The surface this binder covers is a patch of loops and strands on a bacterial VOC domain-containing protein. It mixes arginines, a lysine and acidic side chains with tyrosines, histidines and a cysteine. The binder is a nanobody that meets the patch through its loops CDR1, CDR2 and CDR3.

Target sequence: MSKGVLHHLELYVSDLDRTVEFWGWLLEALGYKPFQKWEKGRSWKLDETYIVFVQTEERFLDIPYHRCRVGLNHLAFHGESRAQIDDLTVRLENRGINVLYKDQHPYAGGNMHYAVYFEDPDRIKVEVVAPKD

Starting nanobody: QLQLQESGPGLVKPSETLSLTCTVSGGSVDDSDYFWSWIRQPPGKGLEWIGHIFGGELTYYNPSLENRVTISVDTSKNQFSLKLSSVTAADTAVYYCARVRELPSGGYYLDYRGQGTLVTVSS

Predicted starting complex, target first:
Amino acid sequence: MSKGVLHHLELYVSDLDRTVEFWGWLLEALGYKPFQKWEKGRSWKLDETYIVFVQTEERFLDIPYHRCRVGLNHLAFHGESRAQIDDLTVRLENRGINVLYKDQHPYAGGNMHYAVYFEDPDRIKVEVVAPKD
Amino acid sequence: QLQLQESGPGLVKPSETLSLTCTVSGGSVDDSDYFWSWIRQPPGKGLEWIGHIFGGELTYYNPSLENRVTISVDTSKNQFSLKLSSVTAADTAVYYCARVRELPSGGYYLDYRGQGTLVTVSS
């Protein structure tokens, strides 16, 4: 039984249109469905968890996101299978998305950890990891 | 083979600016997957991280130094640089440039380091 399962996450992003193009595609490929939409934001939901993206106001755009600063380093999602990870990797590359750790892929996280790592438009690191055999 | 080489004056007067350049060969400083970093080792002490530049313009500096440090990239020369202002004798150290990669778990490790260059702050 889960008592503290993540209910939602809200991210402020530099350019909502760019974010929606990237995350909408990715999250729908991972089984999420569109949920909320308003002038400054969009969200996607899977089961009881949803993820919200909000356009950062211009007055706060002077300091860009940096994943080494205090705050978010990366987000990781469950994938369904190693085959899904392989297919996703090809699709990421075909879309010109920066796949990280190519020299160690798909075991960059360890020999028991089958995953792809990549960047969103703000250089947020994203990981999708296959279940263990 | 990637190589990193520090260059710059070995002697700097107190209150002046220490200025070093790292020349990258066998690879590109424009590779945004890496943290192009400066570290130093004062005499008889351990290594101290100074800071890095990531993605060509995103900087992060050691808080103890951040008001005096600037790190920048010159992609046309395949170099990245350190400026440390208002130096004192405490800034005497061997200075190294390094290429650092972020681990998937969020940690970091240095995969290439220059030979180091001694900078002495002295009248």

Every structure and outcome here is a computed prediction, not a measurement. Residues are numbered sequentially along each chain, not by an antibody scheme. Each round mutates the parent sequence, meaning the best nanobody so far, and only mutations that improve on it are carried forward.

## Round 1

What happens when R101K and P104F are made together in CDR3?

Prediction: The modelled interface deteriorates sharply. In the parent sequence, binder Arg101 forms a salt bridge with target Asp103. Binder Pro104 rests against target Tyr101, Ala108, Gly109 and Tyr117, and its backbone hydrogen-bonds to target Lys125. The mutant cannot be placed reliably on the target. Phenylalanine may be too bulky for the proline's site, but this round cannot separate the mutations.

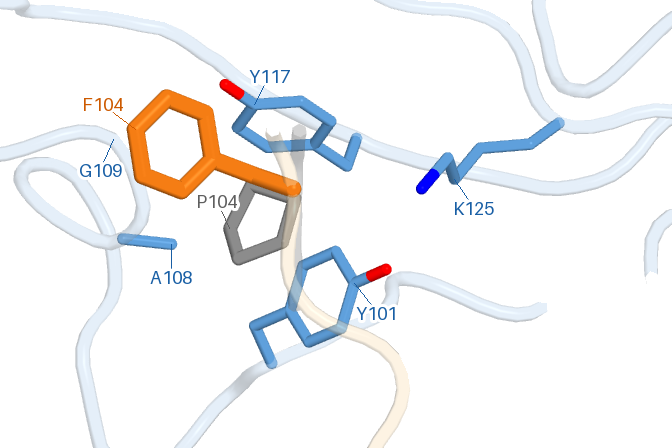
P104F, with the old side chain in gray, the new one in orange, and target Tyr101, Ala108, Gly109, Tyr117 and Lys125 in blue. The close-ups each come from a single predicted structure, whose polar contacts are dashed; the discussion ignores those that don't recur across predictions.

## Round 2

How does P104L fare on its own?

Prediction: The modelled interface deteriorates severely, and no dependable binding position emerges. Leucine is hydrophobic, like proline, but projects farther from the backbone. Its branched end probably does not fit where the compact ring sits between target Tyr101 and Tyr117.

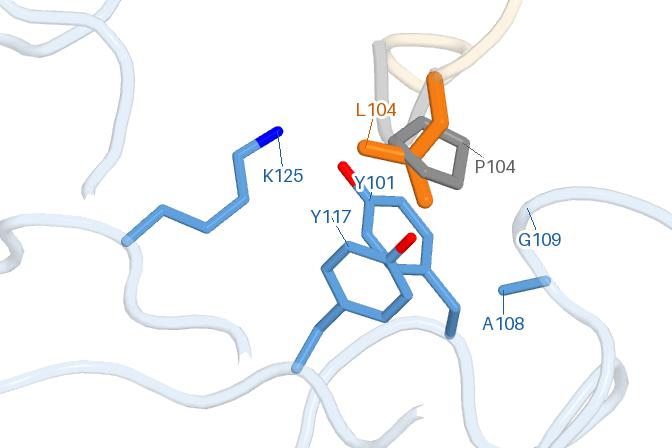
P104L beside target Tyr101, Ala108, Gly109 and Tyr117.

## Round 3

What does P104A do at the same position?

Prediction: The modelled interface is essentially unchanged. Alanine still touches target Tyr101, Ala108 and Tyr117, although the Gly109 contact and the backbone bond to Lys125 disappear. A small side chain seems sufficient here, even without a ring. The parent sequence keeps its proline.

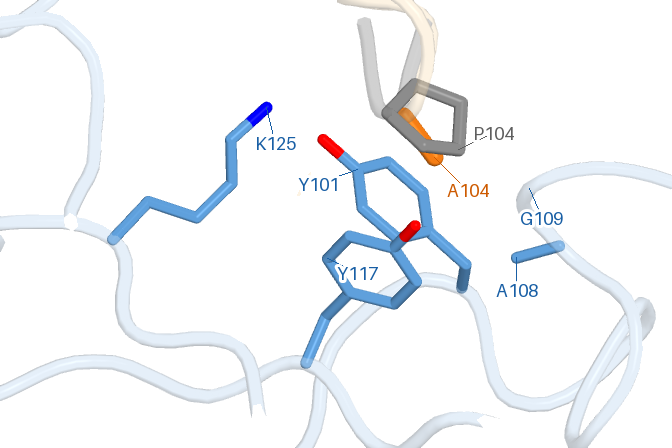
P104A among target Tyr101, Ala108, Gly109, Tyr117 and Lys125.

## Round 4

What follows from pairing D33E in CDR1 with G55D in CDR2?

Prediction: With this pair, the modelled interface deteriorates. Beforehand, binder Asp33 hydrogen-bonds to target Asn98 and lies near the similarly charged Glu119, while binder Gly55 just grazes target Arg123. The mutant's placement is too uncertain for its contacts to explain the result.

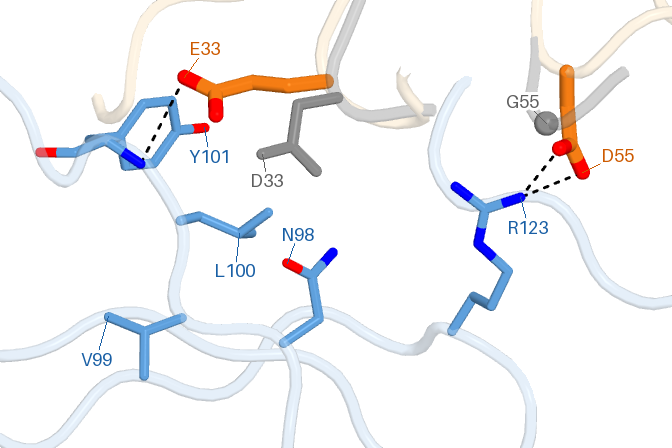
D33E and G55D with target Asn98, Leu100, Tyr101 and Arg123.

## Round 5

What is the effect of Y108L in CDR3?

Prediction: The modelled interface improves. Both the old tyrosine and the new leucine lie against target Cys68, so no new contact accounts for the gain. A smaller aliphatic group may simply fit better beside the fairly nonpolar cysteine. Y108L joins the parent sequence.

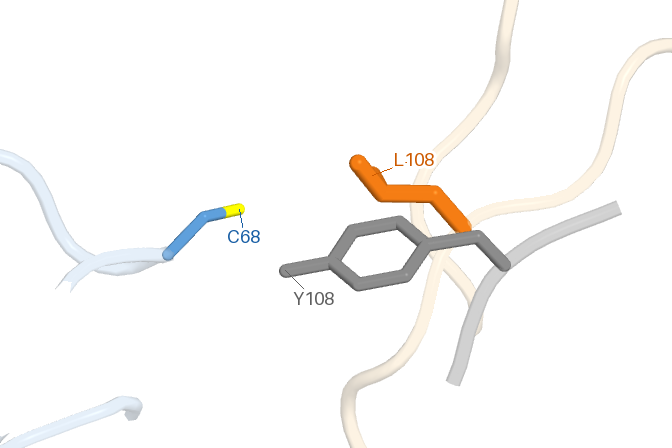
Y108L next to target Cys68.

## Round 6

How does the design respond to E102T in CDR3?

Prediction: The modelled interface deteriorates greatly. Binder Glu102 lies along target Arg67, forms salt bridges with Arg67 and Lys125, and hydrogen-bonds to Asn73, while its backbone bonds to target Tyr101. The threonine variant has no trustworthy pose. Being short and neutral, threonine presumably cannot replace a carboxylate that reaches between positive charges.

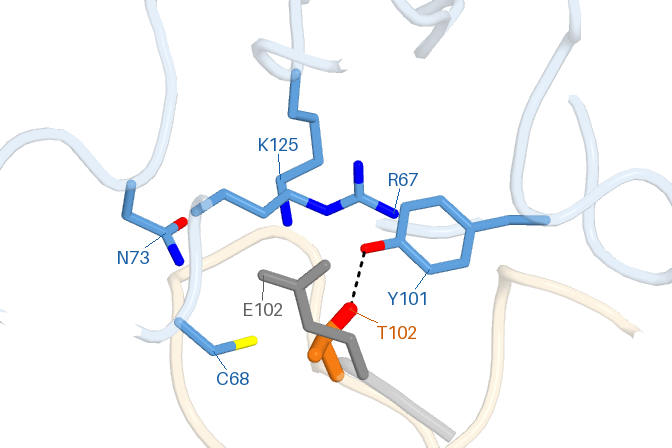
E102T with target Arg67, Asn73, Tyr101 and Lys125.

## Round 7

What if D33S is combined with E102Y?

Prediction: Again the modelled interface deteriorates steeply, leaving the nanobody's position unresolved. Serine shortens the side chain that bonds to target Asn98, and tyrosine removes the charge that pairs with target Arg67 and Lys125. Round 6 makes the loss of binder Glu102 the likelier cause, though D33S may contribute.

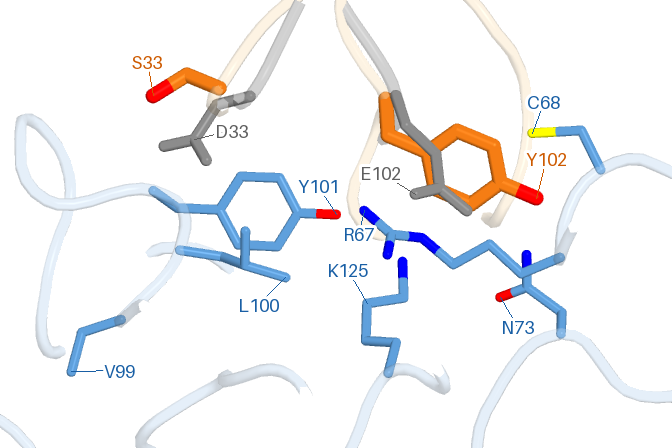
E102Y and D33S laid onto the earlier design's pose, near target Arg67, Asn73, Leu100, Tyr101 and Lys125.

## Round 8

What comes of L103N in CDR3?

Prediction: The modelled interface holds about level. Binder residue 103 hydrogen-bonds to target Tyr101 and Lys125 through its backbone, and asparagine preserves these bonds, which may explain the tolerance. Elsewhere, binder Asp33 gains a salt bridge to target Arg123, while binder His52 loses its bond to target His66 and binder Phe54 leaves target Arg67.

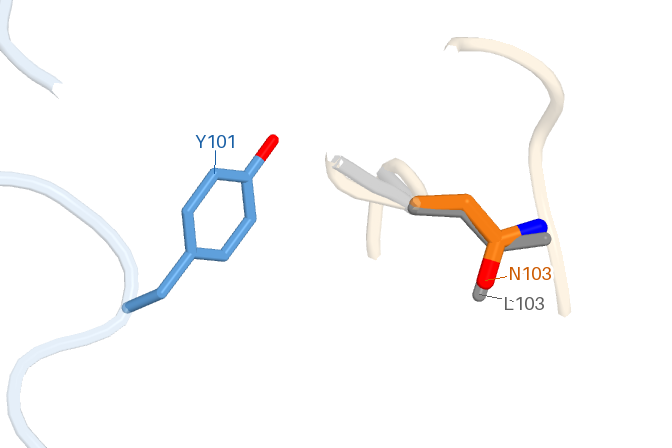
L103N alongside target Tyr101.

## Round 9

How does P104A behave now that the parent sequence carries Y108L?

Prediction: There is no appreciable change in the modelled interface. Alanine keeps target Tyr101, Ala108 and Tyr117 but gives up Gly109 and the backbone bond to Lys125. Binder Leu103 also loses its bond to that lysine, and the His52 and Phe54 contacts lost in round 8 go again, apparently at little cost.

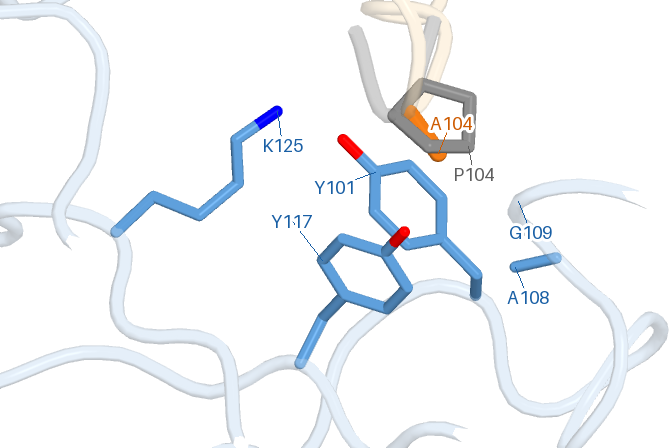
P104A with target Tyr101, Ala108, Tyr117 and Lys125.

## Round 10

What results from H52N in CDR2 together with E102K?

Prediction: The modelled interface deteriorates drastically, and no reliable pose is found. In the parent sequence, binder His52 hydrogen-bonds to target His66, and binder Glu102 pairs with target Arg67 and Lys125. A lysine at 102 would be expected to repel those positive partners. The share due to H52N is unknown.

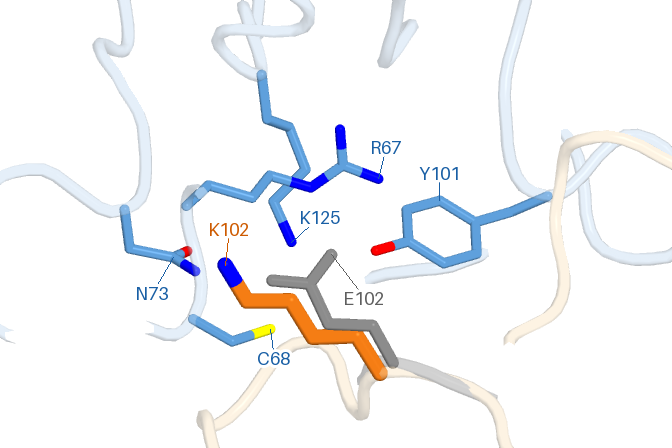
E102K overlaid on the earlier design's pose, with target Arg67, Asn73 and Lys125.

## Round 11

What do D33E and G55D do with Y108L in place?

Prediction: As before, the modelled interface deteriorates, but now the contacts can be read. Binder Glu33 lies against target Leu100 in place of the bond to Asn98, binder Asp55 forms a salt bridge with target Arg123, and binder Arg101 meets target Tyr101. Meanwhile, binder His52, Phe54 and Leu58 lose contacts with target His66, Arg67 and Pro64, respectively. The new salt bridge may come at the price of unsettling CDR2, though neither mutation is tested alone.

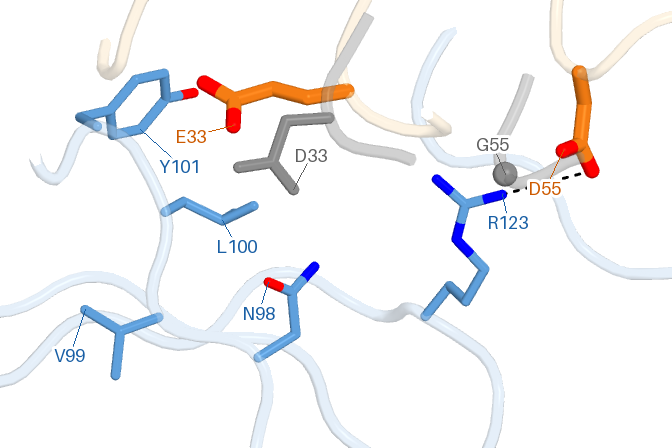
D33E and G55D near target Asn98, Leu100, Tyr101 and Arg123.

## Round 12

Where does R101Y in CDR3 leave the design?

Prediction: The modelled interface stays much the same. The salt bridge to target Asp103 is gone, but the new tyrosine leans on the target's own Tyr101 and hydrogen-bonds to its Gln104. Binder Pro104 slips away from target Gly109. The gains and losses appear to balance, and arginine is retained.

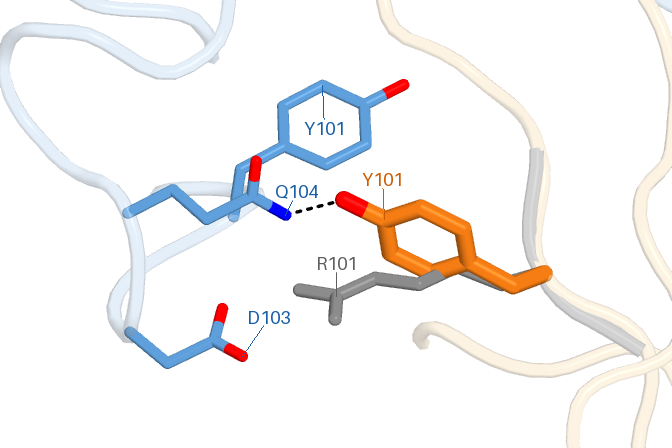
R101Y beside target Tyr101, Asp103 and Gln104.

## Round 13

How do G55R in CDR2 and S105G in CDR3 fare together?

Prediction: The modelled interface deteriorates. Binder Arg55 gains a salt bridge to target Glu119 but presses against the positively charged Arg123, and binder Tyr60 loses target Arg69. Binder residue 105 only brushes target Asn73 and His74, before and after. Charge repulsion, the loss of Gly55 or a looser CDR3 could each play a part.

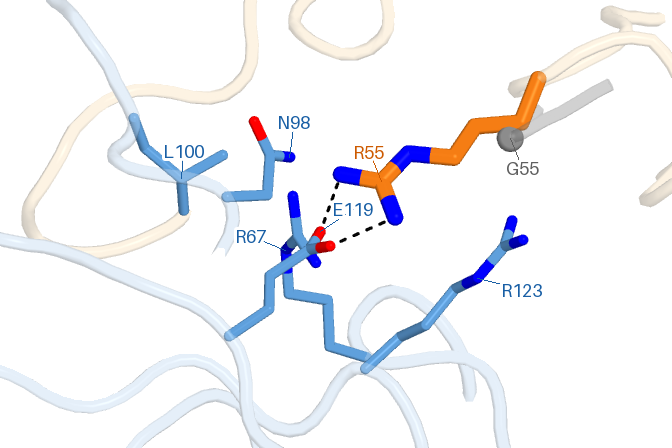
G55R with target Arg67, Glu119 and Arg123.

## Round 14

What happens with P104E?

Prediction: Here the modelled interface deteriorates, though less than with leucine. Glutamate keeps all of proline's contacts, while binder Tyr60 parts from target Arg69. A flexible glutamate may fit where leucine does not, yet pay for placing a charge against target Tyr101, Ala108 and Tyr117 without forming a salt bridge.

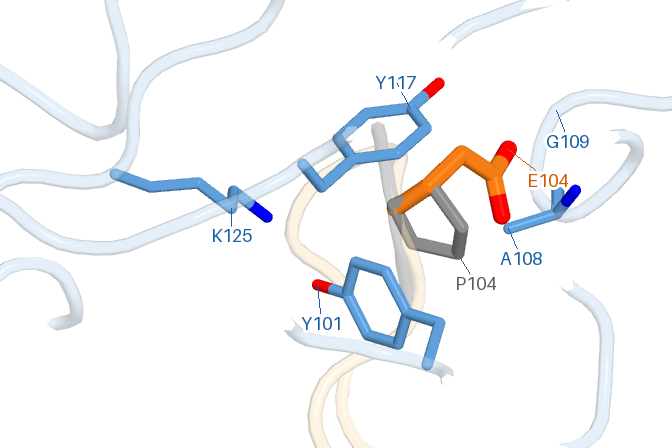
P104E among target Tyr101, Ala108, Gly109, Tyr117 and Lys125.

## Round 15

What does F35L in CDR1 bring about?

Prediction: With leucine, the modelled interface improves. The phenylalanine sits against target His66 and Cys68, whereas leucine only skims Cys68, and binder Ser32 loses a hydrogen bond to target Arg123. These losses do not explain the gain, although less bulk might let neighbouring loops settle more comfortably. F35L is carried forward with Y108L.

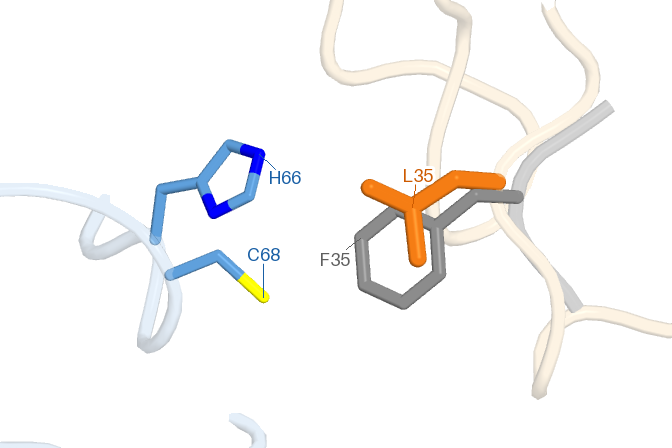
F35L next to target His66 and Cys68.

## Round 16

How does P104A fare alongside both F35L and Y108L?

Prediction: Once more, the modelled interface is about the same. Alanine matches proline's contacts with target Tyr101, Ala108 and Tyr117. Its backbone bond to target Lys125 is lost, as are those from binder Leu103 to target Tyr101 and Lys125, suggesting that a compact fit matters more here than these bonds.

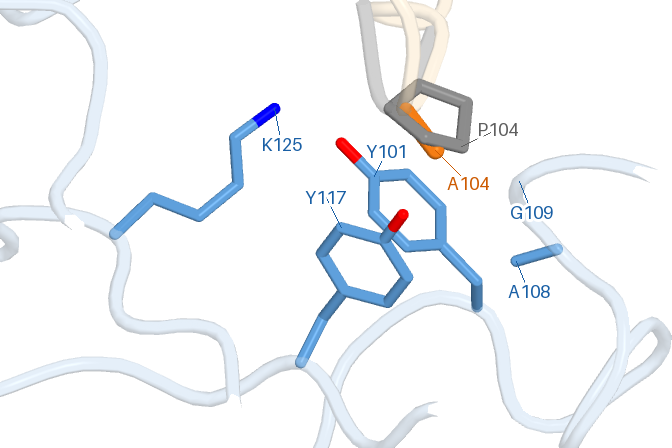
P104A near target Tyr101, Ala108, Tyr117 and Lys125.

## Round 17

What is the effect of G55N alone?

Prediction: The modelled interface deteriorates. Asparagine lies against target Arg123 and hydrogen-bonds to it, where glycine hardly reaches. However, binder Phe54 loses target Arg67 and binder Tyr60 loses target Arg69. Acidic, basic and neutral replacements at 55 all coincide with lost CDR2 contacts, so the loop probably depends on glycine's small size or backbone freedom.

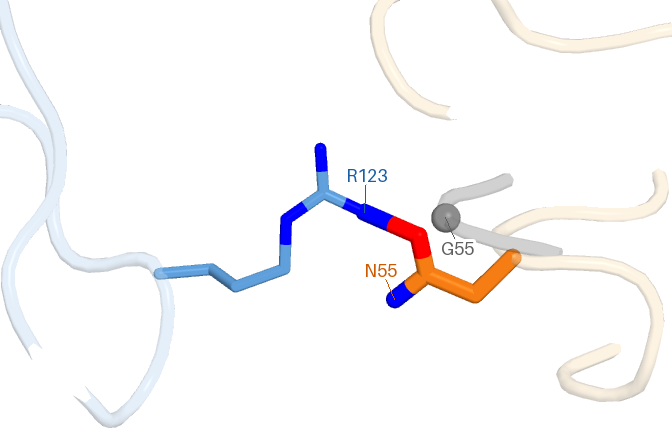
G55N beside target Arg123.

## Round 18

What happens when D33E is paired with W36Y in CDR1?

Prediction: The modelled interface improves, and both mutations are kept. Binder Asp33 bonds to target Asn98 near the negative Glu119. Its longer replacement instead rests on target Tyr101 and hydrogen-bonds to that residue's backbone, though it approaches the negative target Asp103. Binder Ser32 gains hydrogen bonds to target Arg67 and Asn98, and binder Leu35 settles against target Cys68. Binder residue 36 makes no lasting target contact in either form but could act indirectly, so the credit belongs to the pair.

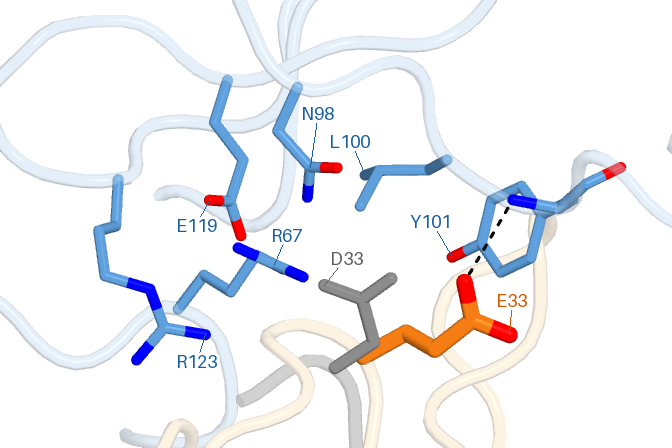
D33E with target Arg67, Asn98, Tyr101 and Glu119.

## What this target wants

The best design carries D33E, F35L, W36Y and Y108L. Its modelled interface improves greatly on that of the starting nanobody and is predicted with moderate confidence.

Final nanobody: QLQLQESGPGLVKPSETLSLTCTVSGGSVDDSEYLYSWIRQPPGKGLEWIGHIFGGELTYYNPSLENRVTISVDTSKNQFSLKLSSVTAADTAVYYCARVRELPSGGLYLDYRGQGTLVTVSS

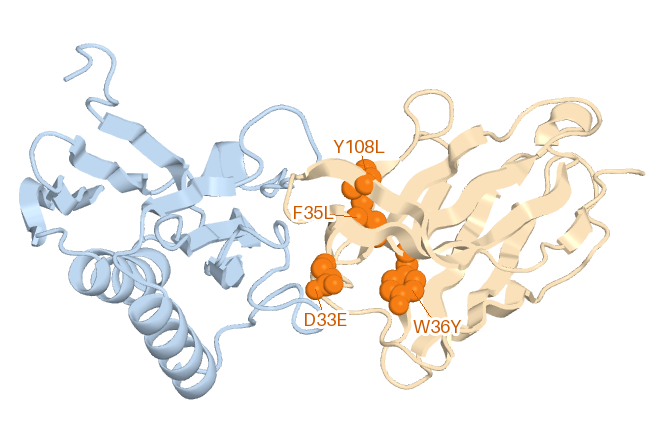
The final complex, with the target in pale blue, the binder in pale orange, and side chains that differ from the start as orange spheres.

The predictions favor a binder anchored through CDR3. Position 102 calls for a glutamate that reaches target Arg67 and Lys125, and position 104 for a compact proline or alanine against target Tyr101, Ala108 and Tyr117. Their neighbours are more forgiving: binder position 101 accepts arginine or tyrosine, and 103, which works through its backbone, accepts leucine or asparagine.

Around this anchor, the models prefer leucine to the original aromatic residues at binder positions 35 and 108, near target Cys68, and they favor binder Glu33 together with Tyr36. In CDR2 they favor keeping Gly55, with His52, Phe54, Leu58 and Tyr60 lying along the target loop from Pro64 to Arg69. They argue against removing or reversing the charge at 102, putting a bulky or charged residue at 104, or adding a side chain at 55, even one that makes an attractive new contact.